The target was the ethyl tert-butyl ether degradation protein EthD: MAAICIMYPAGAFNLKYFLNNHMPLVQDTWGSEGLESWEAIQLSPGVPYMLQLVLKFEKMQQWDAASTGPNANKVFDDIANFCSVQPEIMRGTIRDSHRTTLKEKKIFGS

The starting binder was a nanobody: QVQLQESGGGLVQAGGSLRLSCAASGNISRIYILGWYRQAPGKEREFVAAINYFGSTRYADSVKGRFTISRDNAKNTVYLQMNSLKPEDTAVYYCASIDGQYWGQGTQVTVSS

Predicted structure:
Amino acid sequence: MAAICIMYPAGAFNLKYFLNNHMPLVQDTWGSEGLESWEAIQLSPGVPYMLQLVLKFEKMQQWDAASTGPNANKVFDDIANFCSVQPEIMRGTIRDSHRTTLKEKKIFGS
Amino acid sequence: QVQLQESGGGLVQAGGSLRLSCAASGNISRIYILGWYRQAPGKEREFVAAINYFGSTRYADSVKGRFTISRDNAKNTVYLQMNSLKPEDTAVYYCASIDGQYWGQGTQVTVSS
Repeated sequence: MAAICIMYPAGAFNLKYFLNNHMPLVQDTWGSEGLESWEAIQLSPGVPYMLQLVLKFEKMQQWDAASTGPNANKVFDDIANFCSVQPEIMRGTIRDSHRTTLKEKKIFGS
Repeated sequence: QVQLQESGGGLVQAGGSLRLSCAASGNISRIYILGWYRQAPGKEREFVAAINYFGSTRYADSVKGRFTISRDNAKNTVYLQMNSLKPEDTAVYYCASIDGQYWGQGTQVTVSS
């Protein structure tokens, strides 16, 4: 599983537009091109970034194809509508993941 | 409003190398994805490679492992390094935006046997 970590710098950032306009555009554009899931993380104050977006693709080749395809240009063009600077993109491979089960949480044993 | 200018084409022997350049100028602030296309005489134009502003690349199967696309954002220039050239690589090579809105004039690459 590939993870694409997009860091949007602090500054003029329109969170409402990002959530209500940009992310629907991202989903609409890349949902059929291998996008598995995404999370938008509003970062706590004290760092040079406002928001971290994590996009997950099954394979990195799908991100490469999606982000260099003819439909990607509208996603990148839309950045200027909510963020005054170019974001930073980091790519990685998810090596492991786990969701803690109710049994593992041990909350309210019978 | 956007101009794309190719350079670096020429005549080369099979097995040789060439490096093409595509300089972008004008209102280029929104040109995130640039690509190379080629057209041989009597054939349809075909995709060769693309690169986005952030460094992701895509290649046609016929050129994978032989061609490398790269980008210098400070110079607004995209490069195509062509290695292990074959006669079937002979074509006019075009630089273009991925949406097909802007095209260069083309540069001739001729690979002799």

The site on EthD centered on a largely helical stretch from Trp63 to Ile79, interrupted by a loop at Gly69 and Pro70. It also took in loop residues Gln86 and Pro87 and strand residues Ile89 and Arg91. The nanobody approached it with all three binding loops, CDR1 to CDR3, and its residues are numbered sequentially here, not by an antibody scheme. All structures were computed, and every verdict on binding was a prediction from the modelled interface, not a measurement. At each step, swaps were made in the best design so far, called the parent.

The first step changed Ile98 to Arg in CDR3, and predicted affinity was about equal to the parent's. Isoleucine had packed against the target's Gly69 and Pro70. Arginine kept that packing and added a hydrogen bond to the backbone of Thr68, but the binder's Arg58 lost a hydrogen bond to the same threonine. Gain and loss may have cancelled, and the parent was retained.

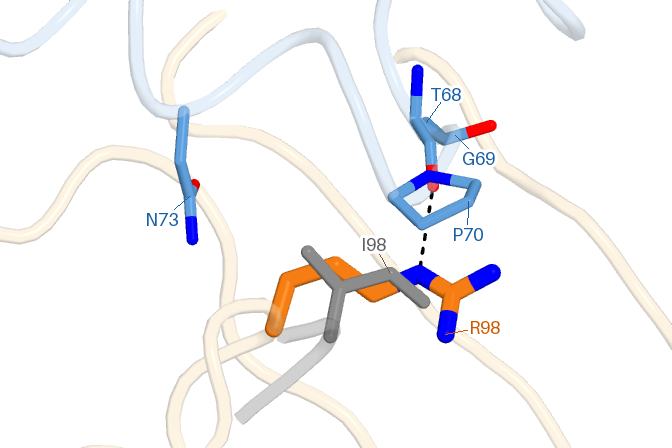
Ile98 to Arg beside Thr68, Gly69 and Pro70, with the old side chain gray, the new one orange and target residues blue. Here and below, any dashes link polar atoms that lie close in one sampled model; some don't hold up in repeat predictions, and the text doesn't count them.

The next step combined Phe54 to Val with Thr57 to Ile in CDR2, and computed affinity sank below the parent's. Phe54 had rested on the target's Phe76, Pro87 and Ile89, whereas Thr57 only grazed Asp64 and Thr68. The variant had no reliable pose, and this step alone could not divide the blame.

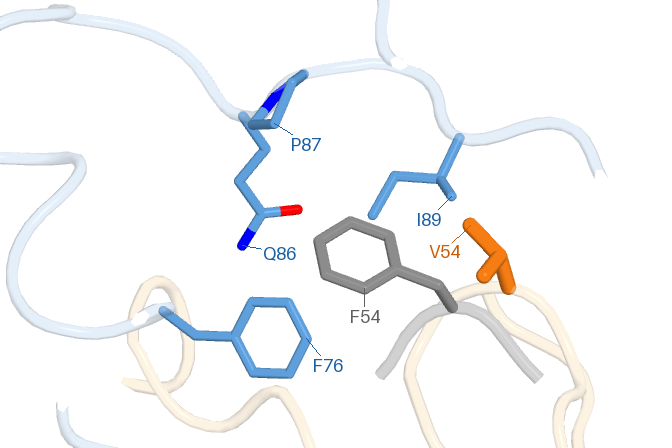
Phe54 to Val, with the target's Phe76, Pro87 and Ile89.

With Phe54 to Ile and Ile98 to Gln in place, the binder roughly matched the parent in predicted binding. Ile54 reached only Ile89, and Gln98 traded packing for a hydrogen bond to the Gly69 backbone. Nearby, the binder's Tyr53 gained contact with Phe76, Arg30 formed a salt bridge with Asp77, and Tyr32 shifted from Gln86 to Asp77. These adjustments may have compensated for the missing ring, but neither swap was kept.

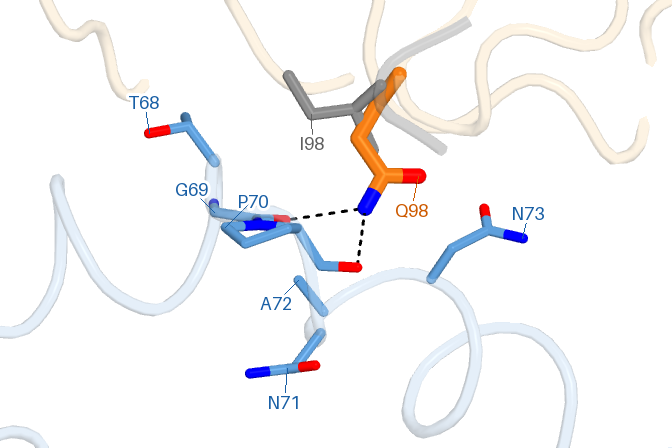
Ile98 to Gln, with the target's Thr68, Gly69 and Pro70.

Phe54 to Val, now made alone, gave a binder predicted to bind less well, again without a dependable pose. The valine was therefore sufficient to cause a loss without the swap at position 57. Though hydrophobic, it was probably too short to cover the nonpolar patch that the ring had spanned.

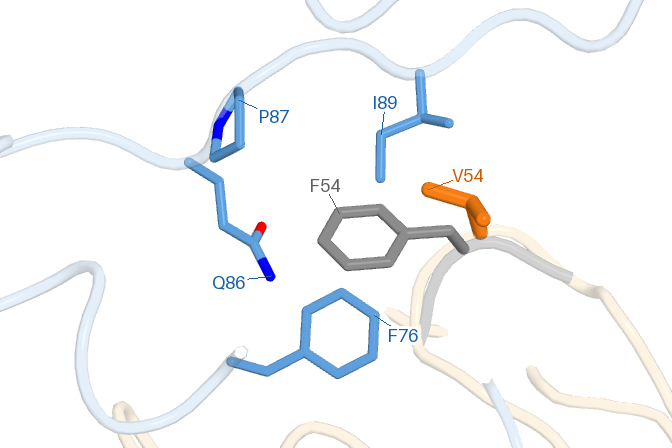
Phe54 to Val among the target's Phe76, Gln86, Pro87 and Ile89.

When Phe54 was changed to Arg, predicted binding went down, and no pose could be trusted. Arginine had ample reach, but it brought a charge to a patch made of Phe76, Pro87 and Ile89. Length without a nonpolar end seemed a poor substitute for phenylalanine.

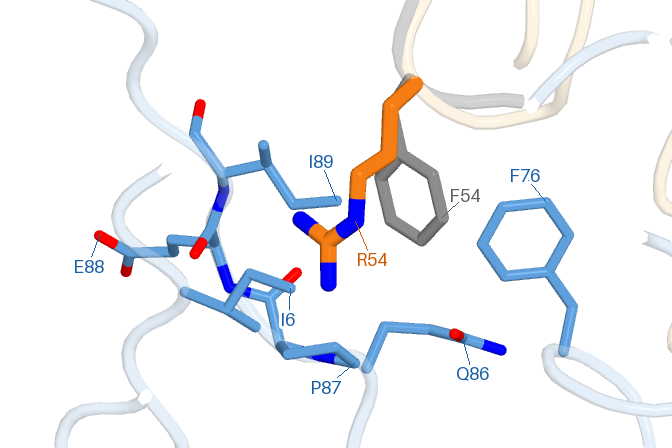
Phe54 to Arg, laid onto the earlier design's pose near the target's Phe76, Pro87 and Ile89.

The Tyr32 to Val variant, altered in CDR1, was expected to bind more weakly than the parent. Tyrosine had packed on the target's Phe76 and Gln86 and hydrogen-bonded to the latter. The variant could not be placed with confidence, but valine, lacking both ring and hydroxyl, was unlikely to fill both roles.

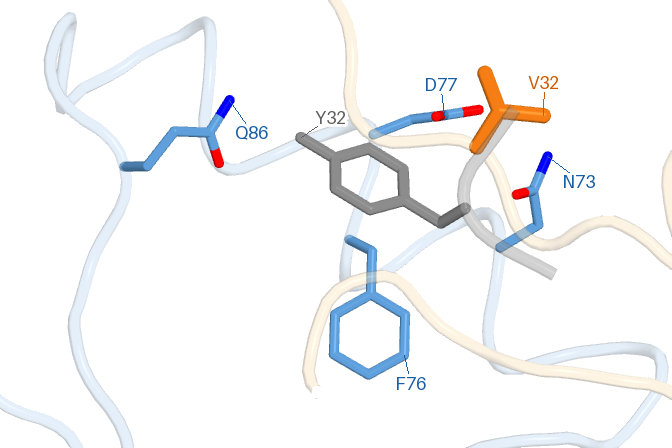
Tyr32 to Val, with the target's Phe76, Asp77 and Gln86.

Tyr53 to Arg, in CDR2, brought a loss of predicted affinity. The tyrosine had lain against the target's Gln86, and the variant's pose was uncertain. A flat, fairly rigid ring may have suited that surface better than a flexible, charged chain.

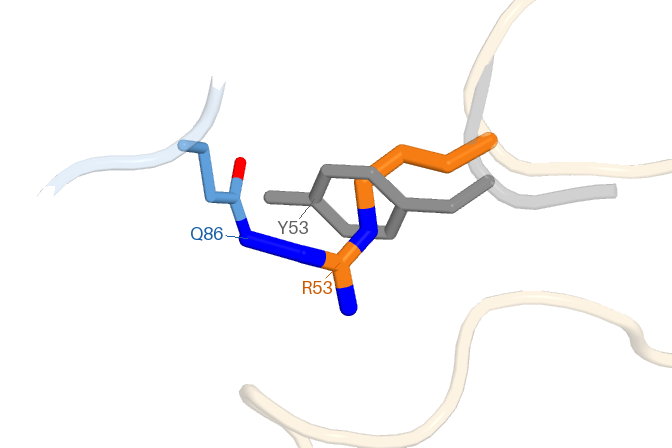
Tyr53 to Arg beside the target's Gln86.

After Arg58 to Trp, also in CDR2, modelled affinity fell below the parent's. Arginine had packed on the target's Ala65 and Thr68 and made hydrogen bonds to Thr68, including its backbone. No convincing pose emerged, perhaps because the broad, rigid indole was hard to accommodate against the helix.

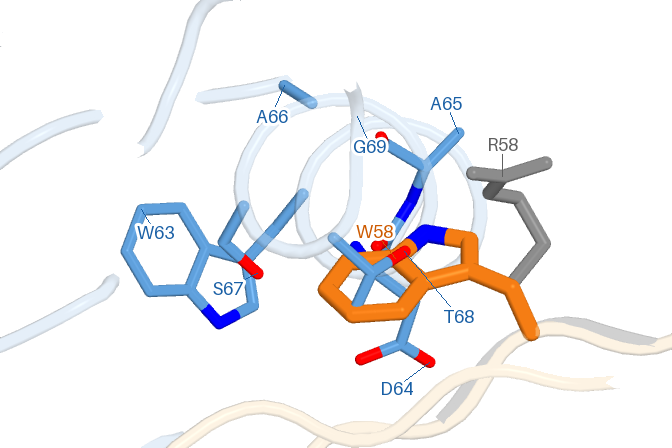
Arg58 to Trp, laid onto the earlier design's pose near the target's Asp64, Ala65 and Thr68.

With Ser56 to Leu in place, the binder underperformed the parent in the prediction and lacked a well-defined pose. This CDR2 serine had hydrogen-bonded to the target's Trp63, Asp64 and Arg91. Leucine removed the hydroxyl and pushed nonpolar bulk toward charged groups, either of which could explain the loss.

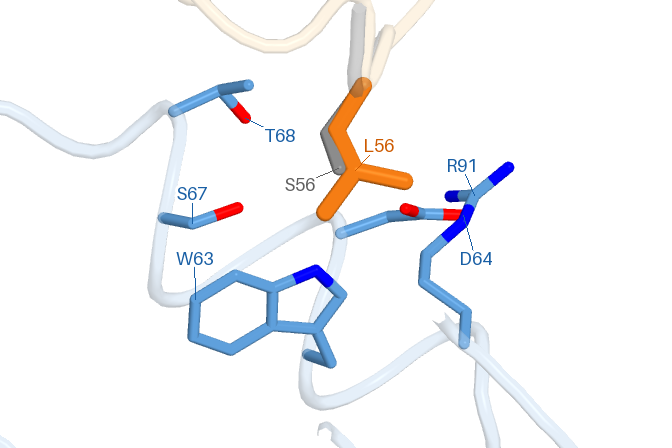
Ser56 to Leu, laid onto the earlier design's pose near the target's Trp63, Asp64 and Arg91.

Arg58 to Asn produced a binder predicted to hold the target better, and it became the parent. Asparagine gave up the arginine's hydrogen bonds and only brushed Asp64, Ala65 and Thr68. The binder's Arg30 gained a salt bridge with Asp77, but Ser56 lost its hold on Asp64 and Tyr32 its packing on Gln86. The contacts did not readily explain the gain. Read alongside the tryptophan result, it suggested that position 58 preferred a smaller side chain.

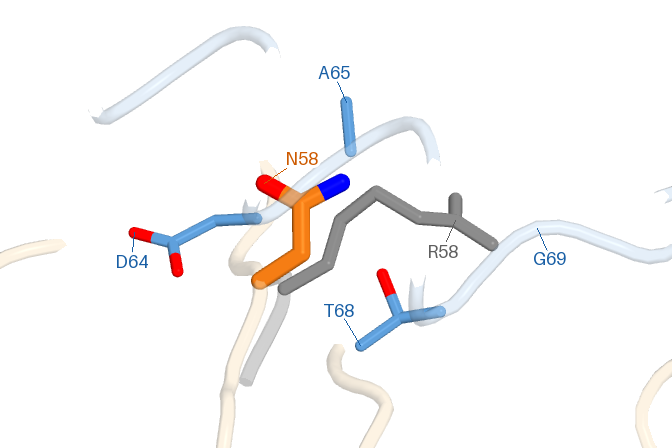
Arg58 to Asn, with the target's Asp64, Ala65 and Thr68.

When Ile33 was changed to Val in CDR1, predicted binding rose sharply, and the swap was carried forward. Isoleucine had packed on the target's Thr68, Ala72 and Phe76. Valine kept Thr68 and Phe76, exchanged Ala72 for Asn73, and hydrogen-bonded to Asn73 through its own backbone. The binder's Tyr32 and Ser56 also recovered the contacts lost in the previous step, although Arg30 stopped packing on Asp77. Removing one carbon apparently let the loop settle more snugly against the helix.

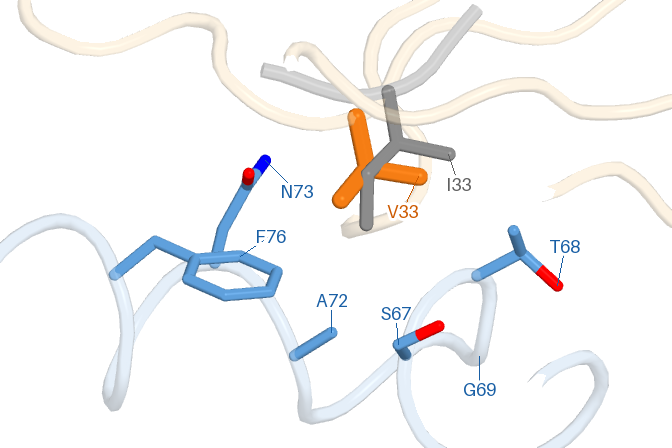
Ile33 to Val, with the target's Thr68, Ala72, Asn73 and Phe76.

The variant carrying Phe54 to Ile and Ile98 to His was expected to bind far more weakly than this parent. With no trustworthy pose, the fate of the old packing on Phe76, Pro87 and Ile89, and on Gly69 and Pro70, was unknown. Ile54 had been tolerated alongside Gln98, but in an earlier parent, so the loss could not be assigned to histidine alone.

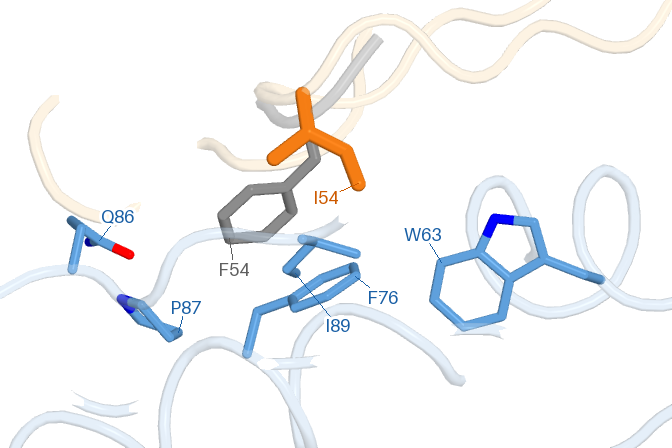
Phe54 to Ile, with the target's Phe76, Pro87 and Ile89.

Val33 to Phe together with Ile98 to Leu caused a large loss of predicted affinity and left the pose unresolved. Since trimming position 33 had helped, a phenyl ring there plausibly crowded the target's Thr68, Asn73 and Phe76. Leucine might also have fitted Gly69 and Pro70 differently, and the two effects were not separated.

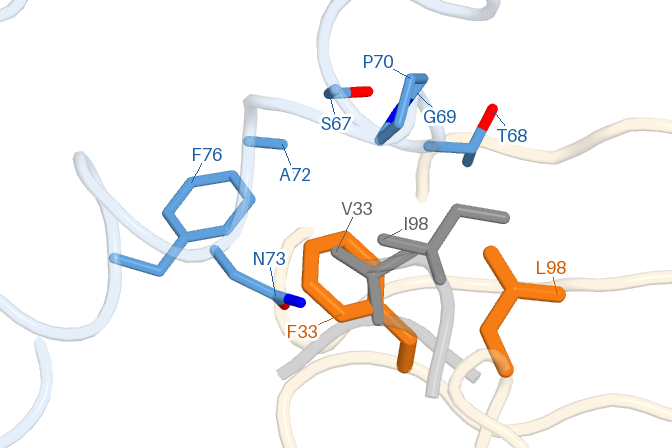
Val33 to Phe and Ile98 to Leu, with the target's Thr68, Gly69, Pro70, Asn73 and Phe76.

With Ile98 to Val alone, computed affinity climbed above the parent's, and the variant took its place. Valine packed on the target's Gly69 and Pro70 just as isoleucine had. The contacts thus offered no explanation, beyond showing that the extra carbon was unnecessary for reaching this loop.

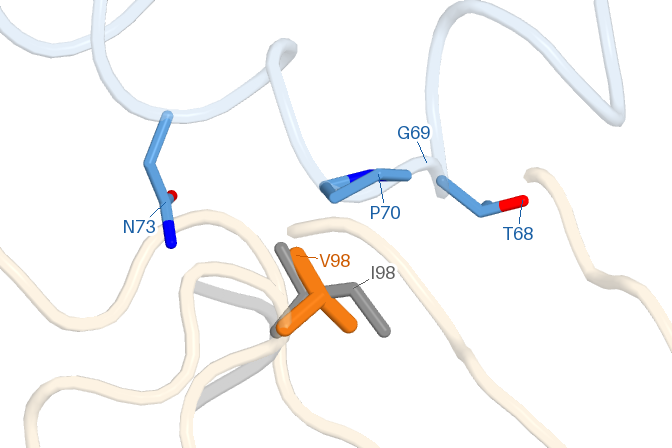
Ile98 to Val, with the target's Gly69 and Pro70.

With Tyr53 to Asn in place, the binder fell short of the parent in predicted binding. Asparagine made no lasting contact where tyrosine had packed on Gln86. The binder's Tyr32 also let go of Gln86, and Val33 lost its backbone hydrogen bond to Asn73, although Arg30 and Tyr32 made new contacts there. The Tyr53 ring may have helped position CDR1 as well as touching the target.

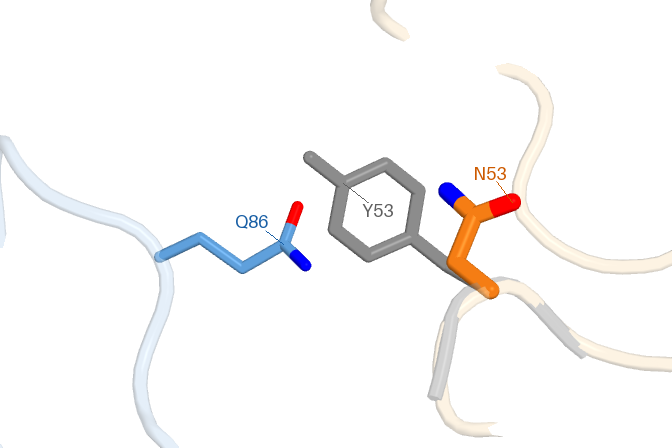
Tyr53 to Asn beside the target's Gln86.

Arg30 to Gly in CDR1, combined with Val98 to Arg, gave a binder predicted to bind better, and both swaps were kept. Arg30 had by then been making only glancing contact with the target's Asn73 and Asp77, whereas the glycine backbone hydrogen-bonded to both. Arg98 preserved the packing on Gly69 and Pro70 and added a hydrogen bond to the Thr68 backbone, while the binder's Val33 gained contact with Ala72. Arg98 had made little difference when Arg58 was also bonding to Thr68, so it may have profited from that residue's replacement. Neither swap was tested alone in this parent, however, and the credit belonged to the pair.

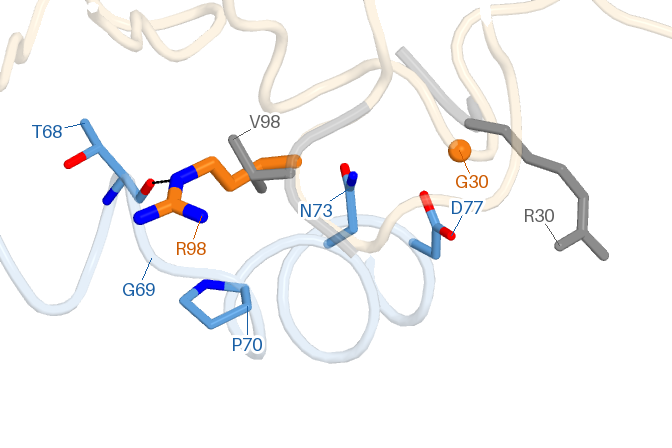
Arg30 to Gly and Val98 to Arg, with the target's Thr68, Gly69, Pro70, Asn73 and Asp77.

When Asp99 was changed to Tyr in CDR3, predicted binding dropped steeply and no credible pose was found. Aspartate had scarcely touched the target's Pro70 and Asn73, so lost contacts did not account for the result. The larger ring may have collided with the target or disturbed the shape of CDR3.

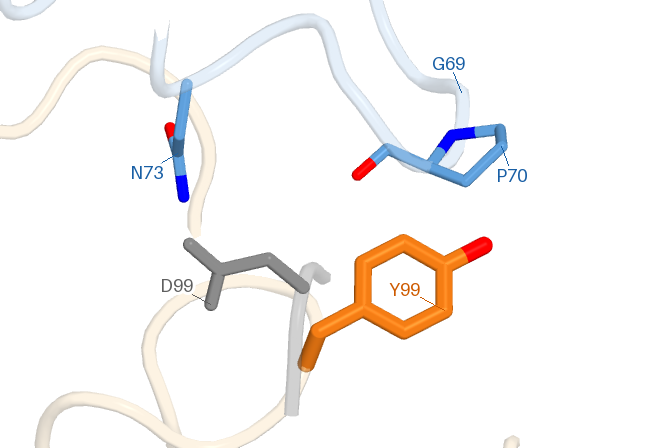
Asp99 to Tyr, with the target's Pro70 and Asn73.

The best design overall carried Arg30 to Gly, Ile33 to Val, Arg58 to Asn and Ile98 to Arg. It was predicted to bind far better than the starting nanobody, with a confidently modelled interface.

Its sequence was: QVQLQESGGGLVQAGGSLRLSCAASGNISGIYVLGWYRQAPGKEREFVAAINYFGSTNYADSVKGRFTISRDNAKNTVYLQMNSLKPEDTAVYYCASRDGQYWGQGTQVTVSS

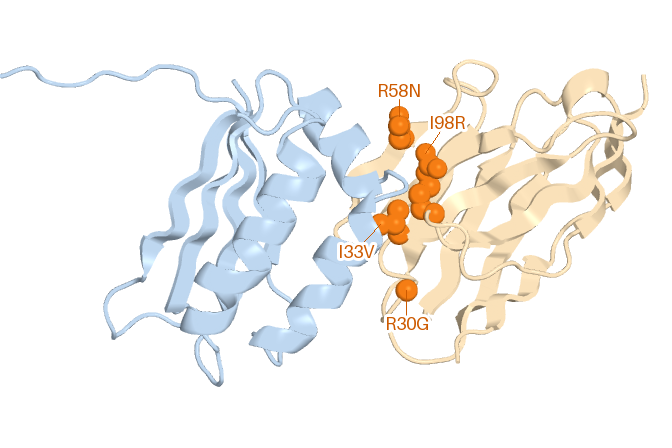
The final complex, with the target pale blue, the binder pale orange and side chains that differ from the start as orange spheres.

The predictions favored a binder with aromatic residues on one side of the site and a close fit along the helices. They supported keeping the binder's Phe54 over the target's Phe76, Pro87 and Ile89, with Tyr32 against Phe76 and Gln86 and Tyr53 beside Gln86. Position 56 suited a small hydrogen-bonding side chain facing Trp63, Asp64 and Arg91. The binder's Asn52 also bonded to Ser67, though it was never varied.

Elsewhere, the models often preferred less bulk: valine at 33, which gave the largest single gain, and asparagine at 58. Position 98 accepted valine for packing on Gly69 and Pro70, and did better still as arginine when paired with Gly30, whose backbone bonded to Asn73 and Asp77. The predictions argued against giving up the rings at 32, 53 and 54, against leucine at 56, and against large aromatics at 58, at 99 and probably at 33.